Target, CENP-V/GFA domain-containing protein from Phlebiopsis gigantea: MASTQDPETKTYAGGCHCGRFRFTYPHAPFDDGQHDVCSCNCSICSKQGILWIYVPEDRFGFTRGGFDKLTSYNFNKKVISHYFCSTCGVACACIAGPMNVVAVNVRTLEGVELGNLKLKPFDGKSLP

Starting nanobody, numbered sequentially: EVQLVESGGGLVQAGGSLRLSCVASGIRLGDYGYAWYRQPPGNERDWVATIIPWATLYADSVKGRFTVSRDNAKNTLYLQMNSLEPEDTATYYCWDLLYGIWGQGTLVTVSS

The predicted pose of the binder on its target:
Amino acid sequence: MASTQDPETKTYAGGCHCGRFRFTYPHAPFDDGQHDVCSCNCSICSKQGILWIYVPEDRFGFTRGGFDKLTSYNFNKKVISHYFCSTCGVACACIAGPMNVVAVNVRTLEGVELGNLKLKPFDGKSLP
Amino acid sequence: EVQLVESGGGLVQAGGSLRLSCVASGIRLGDYGYAWYRQPPGNERDWVATIIPWATLYADSVKGRFTVSRDNAKNTLYLQMNSLEPEDTATYYCWDLLYGIWGQGTLVTVSS
Repeated sequence: MASTQDPETKTYAGGCHCGRFRFTYPHAPFDDGQHDVCSCNCSICSKQGILWIYVPEDRFGFTRGGFDKLTSYNFNKKVISHYFCSTCGVACACIAGPMNVVAVNVRTLEGVELGNLKLKPFDGKSLP
Repeated sequence: EVQLVESGGGLVQAGGSLRLSCVASGIRLGDYGYAWYRQPPGNERDWVATIIPWATLYADSVKGRFTVSRDNAKNTLYLQMNSLEPEDTATYYCWDLLYGIWGQGTLVTVSS
């Protein structure tokens, strides 16, 4: 269940390119230049150009499809699962072990001004 | 060897407070993800809290009573527990994203 201590949220909608997967992602406004968006430097994130934001698992919801239908990719110690659409190749989300959060690829969210994002580097390359 | 060691558990009366510590060794805490879980007697582990660089998140049952924090200089993750209830009785574990490891746990017993 999402925290009742979030004073203001906006519902973002997104999905893969082909439409097999659609989801909502409630979050405080993050595209105003005031909130950090994660830019991970690990090999897969670099190759895909992924930007991450995070929400509690119980607030992330599919309106079409689900994690059980997305293709998962795991590497290293298999702590982090990356989920992508096998039809169109779009990376949608990742889940990291017992974190109980979903990291969502910002590029899948509609209406986001990518040029307005405040990017904060995350040193994913140093992960074992 | 990479280890997480929880401490600070013990016996406390309802309404009391405890601060749990999770000290990392063999690694340095950084801008990564960490979680607290608890396992009540005879039950499975339940999520308590998560800290990542941009957010702290809490289970509904602990919101407003528990606070997670991190002190990188001391290489330590904390869980401040206030207004404790008997239902908070459990072994508490920390978890680290960087290596995907659990600590050994620290027992918290809340008496009525």

All structures and binding changes described here were computed, not measured.

## Design 1

Replacing binder tyrosine 32 with leucine was predicted to be a neutral change. In CDR1, Tyr32 had rested against target Phe122 and Leu127, whereas leucine only grazed Leu127. New contacts elsewhere, including binder Leu57 with target Tyr54 and Val55, may have compensated. The starting sequence remained the working design.

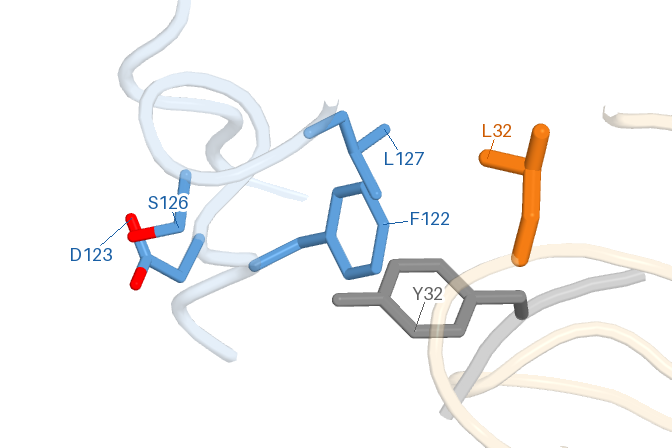
Tyrosine 32 to leucine near target Phe122 and Leu127, with the old side chain gray, the new one orange and target residues blue. Dashes in these pictures mark polar contacts in a single prediction; the text goes by what most predictions agree on, which may be fewer bonds.

## Design 2

Binder tyrosine 32 to glycine was predicted to reduce affinity and was not kept. The complex could not be modelled reliably. Unlike leucine, glycine offered no side chain to target Phe122 and Leu127, suggesting that this greasy patch needed some cover.

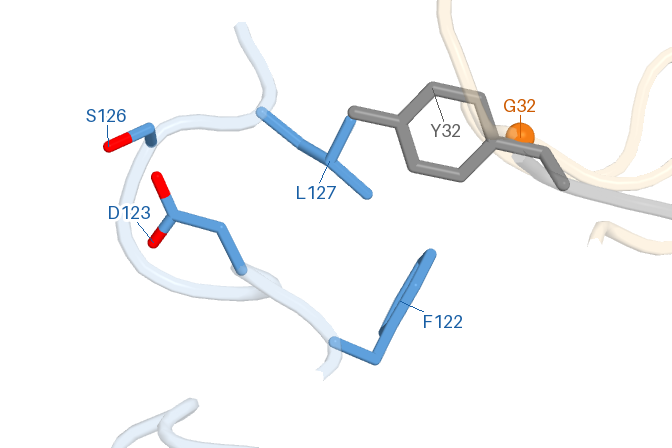
Tyrosine 32 to glycine near target Phe122 and Leu127.

## Design 3

With binder tyrosine 32 to aspartate and threonine 50 to aspartate, predicted binding deteriorated, and the pair was discarded. No dependable pose emerged. In CDR2, Thr50 had packed against target Met99 and hydrogen-bonded to its backbone. Both replacements put charge beside nonpolar groups, so either could have been responsible.

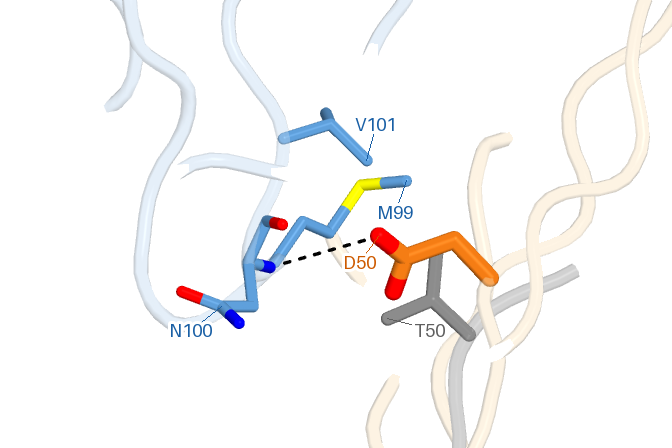
Threonine 50 to aspartate near target Met99, Asn100 and Val101.

## Design 4

Binder tyrosine 32 to histidine with glycine 100 to tryptophan was predicted to be highly detrimental and was dropped. The binding geometry was uncertain. Histidine made position 32 more polar, while tryptophan added bulk at a CDR3 position with no consistent target contact. Their effects could not be separated.

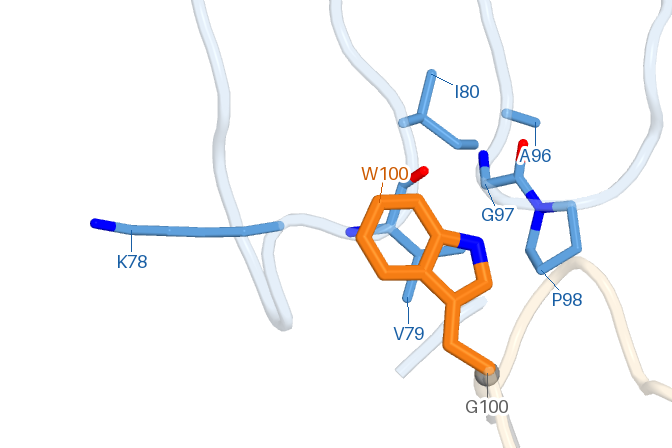
Glycine 100 to tryptophan, overlaid on the earlier pose near target Val79, Ile80 and Pro98.

## Design 5

Binder tyrosine 34 to tryptophan with leucine 98 to asparagine was neutral in the prediction, leaving the working design unchanged. Either aromatic residue at CDR1 position 34 only brushed target Met99. In CDR3, Leu98 had packed against target Leu127, while asparagine lightly touched Lys77, Leu127 and Pro128. That packing appeared dispensable in this combination.

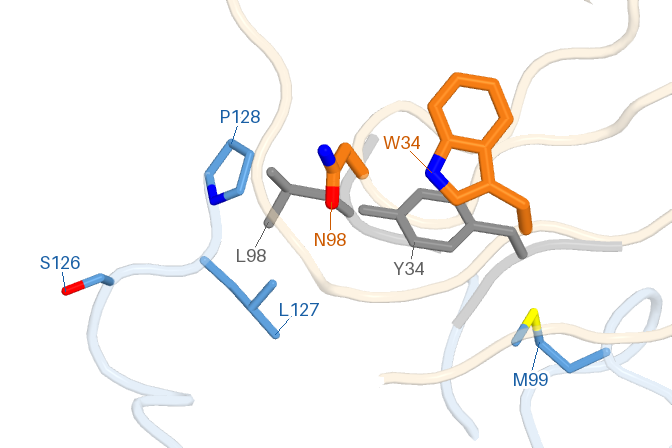
Leucine 98 to asparagine and tyrosine 34 to tryptophan near target Met99, Leu127 and Pro128.

## Design 6

Binder tryptophan 95 to isoleucine was predicted to lower affinity and was not retained. Trp95, in CDR3, had spanned target Val79, Gly97, Pro98 and Met99. The variant could not be placed with confidence, but a smaller, branched side chain probably could not cover the same surface as the broad indole ring.

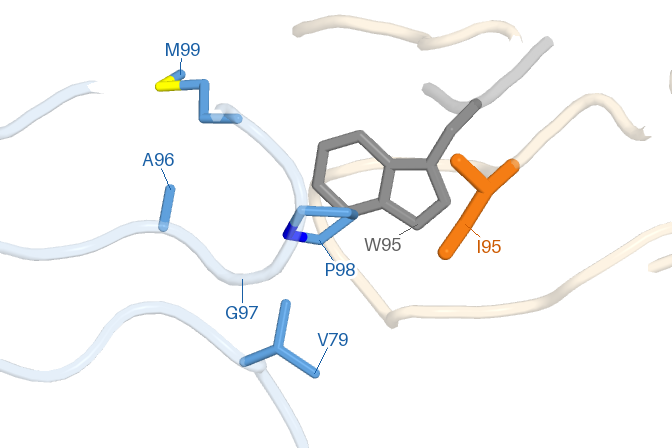
Tryptophan 95 to isoleucine near target Val79, Gly97, Pro98 and Met99.

## Design 7

For the variant combining binder tyrosine 34 to phenylalanine and glycine 100 to tryptophan, computed binding weakened, and neither replacement was kept. Its pose was unresolved. Neither original residue had made firm target contact. Trp100 also appeared in design 4 and may have disturbed CDR3, although it was never tested alone.

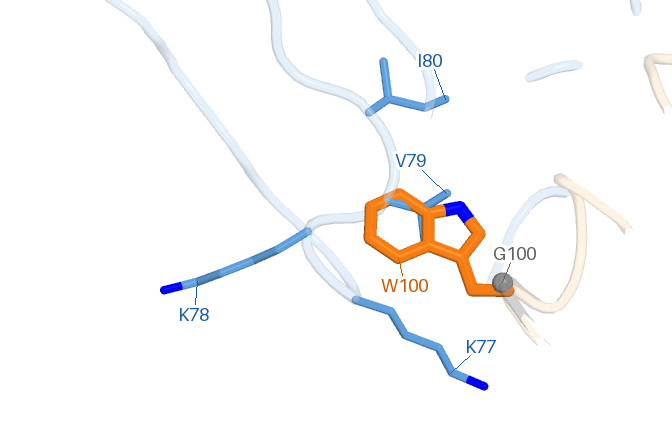
Glycine 100 to tryptophan, overlaid on the earlier pose near target Lys77, Lys78, Val79 and Ile80.

## Design 8

Binder leucine 57 to isoleucine was predicted to be neutral for binding and was not adopted. This CDR2 residue kept its contact with target Pro56 but lost Val101, while binder Leu97 reached target Met99. A similarly sized hydrophobic side chain seemed an adequate substitute.

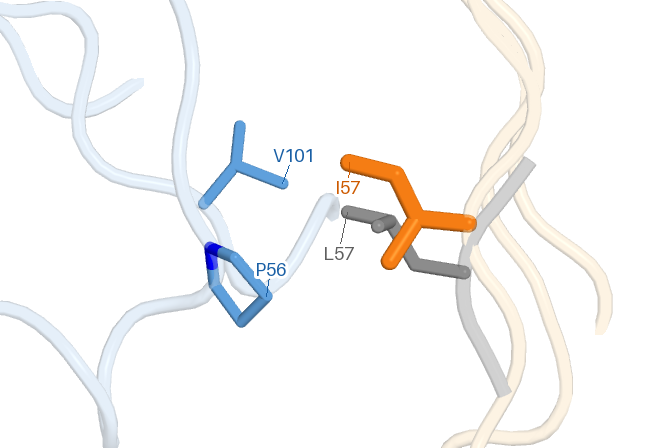
Leucine 57 to isoleucine near target Pro56 and Val101.

## Design 9

Binder isoleucine 52 to valine with alanine 55 to serine gave a large predicted improvement and became the working design. In CDR2, valine preserved the packing against target Tyr54, which Ser55 now grazed. Binder Asp31, Trp47 and Thr50 gained contacts with target Phe122, Pro56 and Val101, respectively, while binder Trp54 left target Tyr54. The loop may have settled more favorably, but neither replacement could be credited individually.

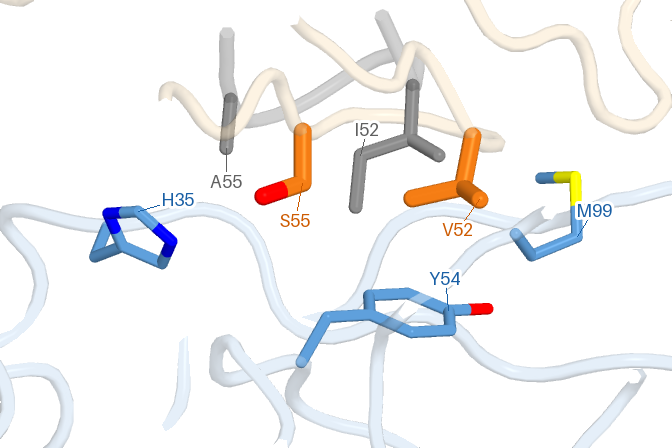
Isoleucine 52 to valine and alanine 55 to serine near target His35, Tyr54 and Met99.

## Design 10

Binder aspartate 31 to asparagine was predicted to preserve affinity, and the working design stood. Both side chains lay against target Phe122, suggesting that this CDR1 contact did not depend on charge.

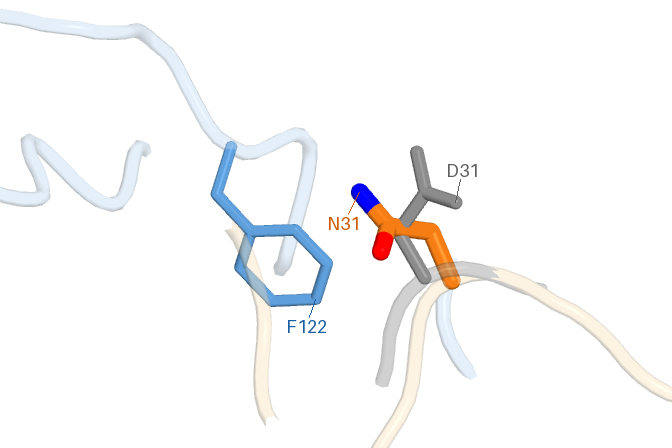
Aspartate 31 to asparagine beside target Phe122.

## Design 11

With binder threonine 50 to isoleucine, predicted binding deteriorated sharply, so threonine stayed. Isoleucine packed against target Met99 and Asn100 but lost Val101 and the hydrogen bond to the Met99 backbone. Binder Tyr37 also gave up packing on target Pro98 and hydrogen-bonded to Asn100. The added hydrophobic bulk apparently could not replace a small, well-placed hydroxyl.

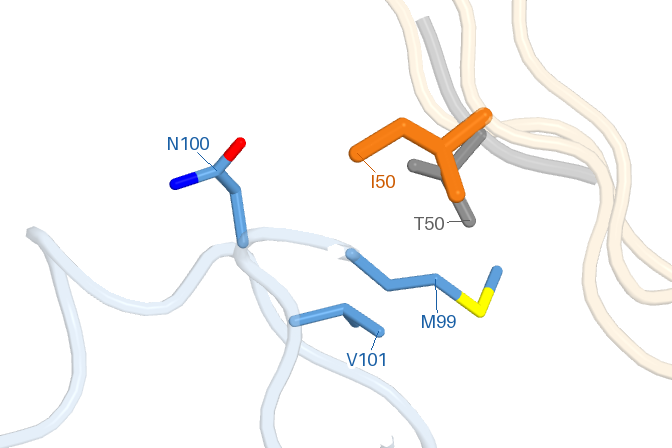
Threonine 50 to isoleucine near target Met99, Asn100 and Val101.

## Design 12

Binder tyrosine 34 to phenylalanine with valine 52 to alanine was predicted to be strongly detrimental and was discarded. Position 34 still only skimmed target Met99, but Ala52 no longer reached target Tyr54. Binder Trp54 gained contact with that tyrosine while losing target Asp36 and a hydrogen bond to the Pro121 backbone. Underfilling at position 52 was a plausible cause, though Phe34 may have contributed.

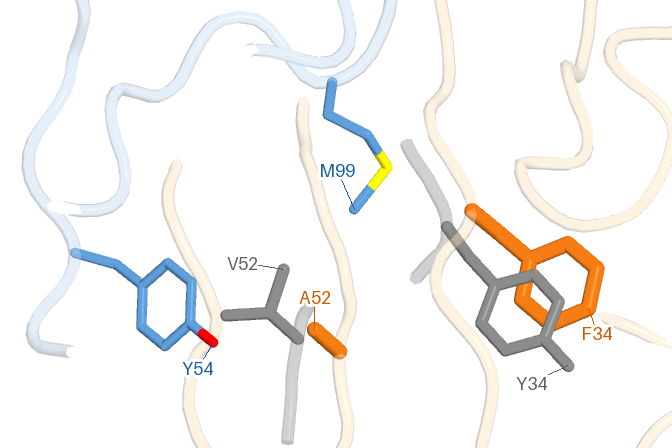
Valine 52 to alanine and tyrosine 34 to phenylalanine near target Tyr54 and Met99.

## Design 13

Binder tyrosine 34 to arginine was a predicted improvement and entered the working design. Arginine, like tyrosine, made only glancing contact with target Met99, so the contacts did not explain the gain.

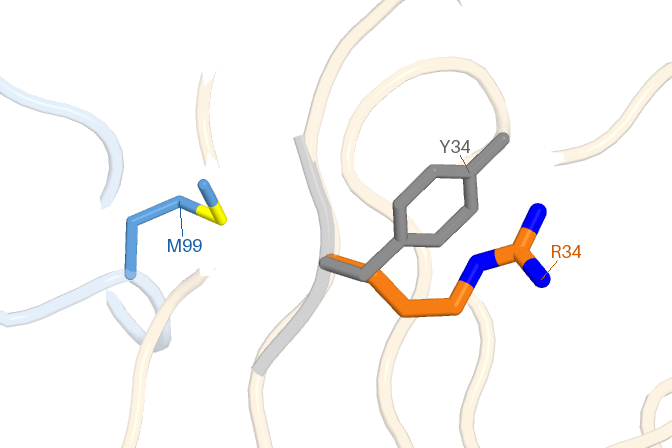
Tyrosine 34 to arginine near target Met99.

## Design 14

Binder leucine 57 to glutamine was predicted to reduce affinity greatly and was not kept. In the working design, leucine covered target Tyr54, Val55, Pro56 and Val101, whereas glutamine retained only Pro56. Since isoleucine had been tolerated, the polar amide probably suited this hydrophobic strand surface poorly.

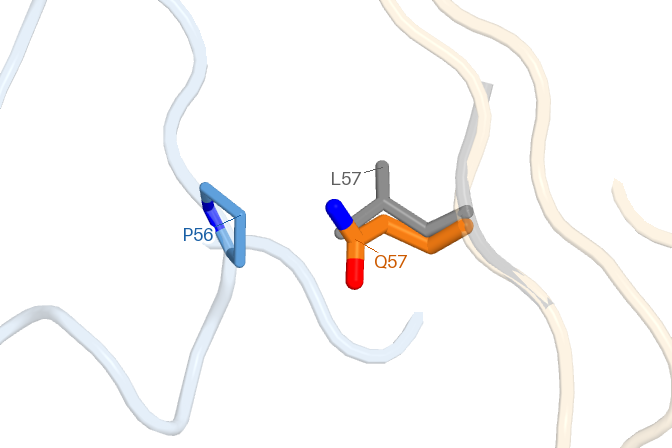
Leucine 57 to glutamine beside target Pro56, with the old binder overlaid on the new pose.

## Design 15

With binder aspartate 31 to asparagine and tyrosine 32 to leucine, predicted binding improved, and both were carried forward. Position 31 still brushed target Phe122 and Leu127. Leu32 packed against both but lacked the tyrosine's contact with target Ile80, while binder Pro53 gained target Cys38. Each replacement had been neutral alone in an earlier background, so the benefit may have depended on their pairing or on the intervening changes.

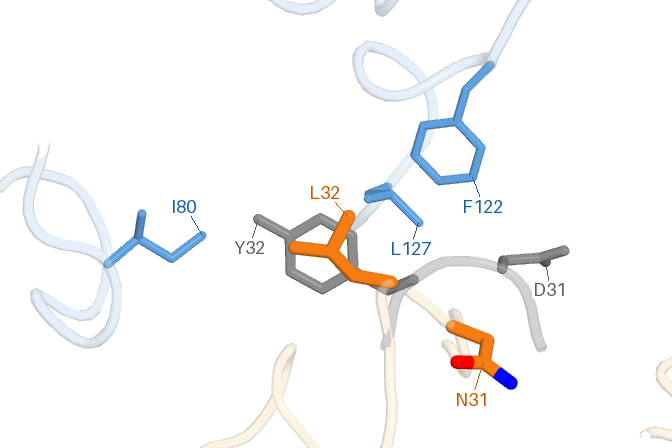
Tyrosine 32 to leucine and aspartate 31 to asparagine near target Ile80, Phe122 and Leu127.

## Design 16

Binder glycine 33 to tyrosine with leucine 57 to methionine was predicted to be very detrimental and was dropped. Methionine kept leucine's contacts. In CDR1, Gly33 had only grazed target Met99, whereas tyrosine packed against Met99 and Phe122 and hydrogen-bonded to target Tyr54. However, binder Leu32 lost target Leu127, binder Leu98 lost target Pro128, and binder Trp54 lost its hydrogen bond to target Pro121. The new ring may have displaced its neighbors, though its effect was not isolated.

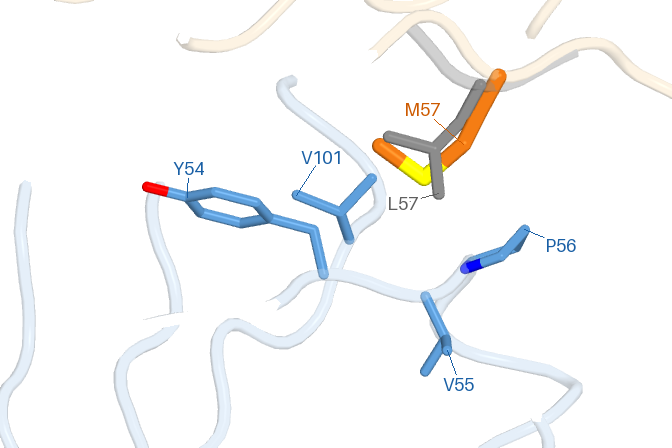
Leucine 57 to methionine near target Tyr54, Val55, Pro56 and Val101.

## Design 17

Binder arginine 28 to methionine with alanine 35 to methionine, both in CDR1, was a large predicted setback and was not retained. Position 28 lost its contact with target Pro128. Ala35 had packed against target Met99, and methionine also reached Pro98. The lost contact, crowding at position 35, or both could have been responsible.

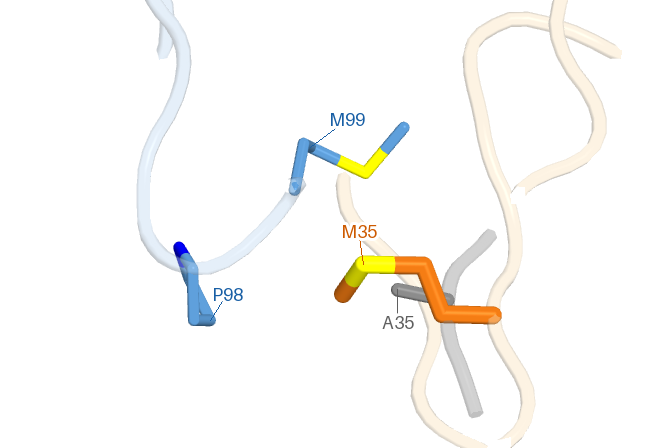
Alanine 35 to methionine near target Pro98 and Met99.

## Final design and target preferences

Design 15 was the best overall, with a confidently modelled interface and much stronger predicted binding than the start. It carried Asn31, Leu32, Arg34, Val52 and Ser55.

Final sequence: EVQLVESGGGLVQAGGSLRLSCVASGIRLGNLGRAWYRQPPGNERDWVATIVPWSTLYADSVKGRFTVSRDNAKNTLYLQMNSLEPEDTATYYCWDLLYGIWGQGTLVTVSS

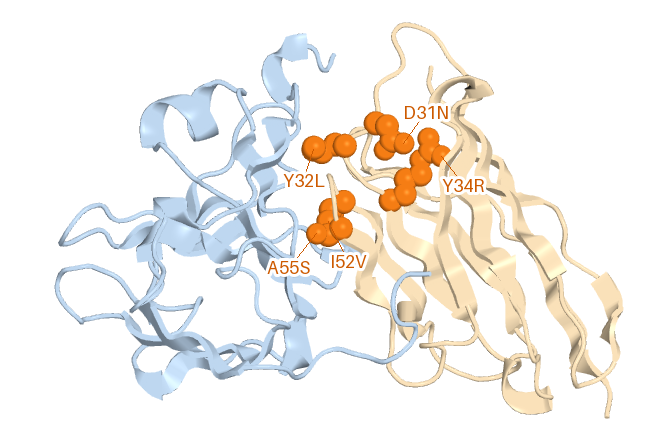
The final complex, with the target pale blue, the binder pale orange and side chains differing from the start as orange spheres.

The predictions favored a largely hydrophobic interface secured by hydrogen bonds to the target backbone. Around target Pro98 and Met99, they favored the broad ring of binder Trp95 and the small hydroxyl-bearing Thr50, accompanied by the unvaried framework residues Tyr37 and Trp102. Target Tyr54, Val55, Pro56 and Val101 were best served by medium aliphatic side chains at binder positions 52 and 57, with Val52 paired with Ser55. Binder Trp54, also unvaried, bridged target Asp36, Cys38 and Lys120 and bonded to the Pro121 backbone. Target Phe122 and Leu127 suited leucine or tyrosine at binder position 32, and arginine was preferred at position 34 for reasons that remained unclear.

The predictions argued against glycine at binder position 32, isoleucine at 50 or 95, and glutamine at 57. Less certainly, because they were tested only in pairs, they disfavored aspartate at 32 or 50, histidine at 32, alanine at 52, loss of Arg28, and bulky residues at 33, 35 or 100.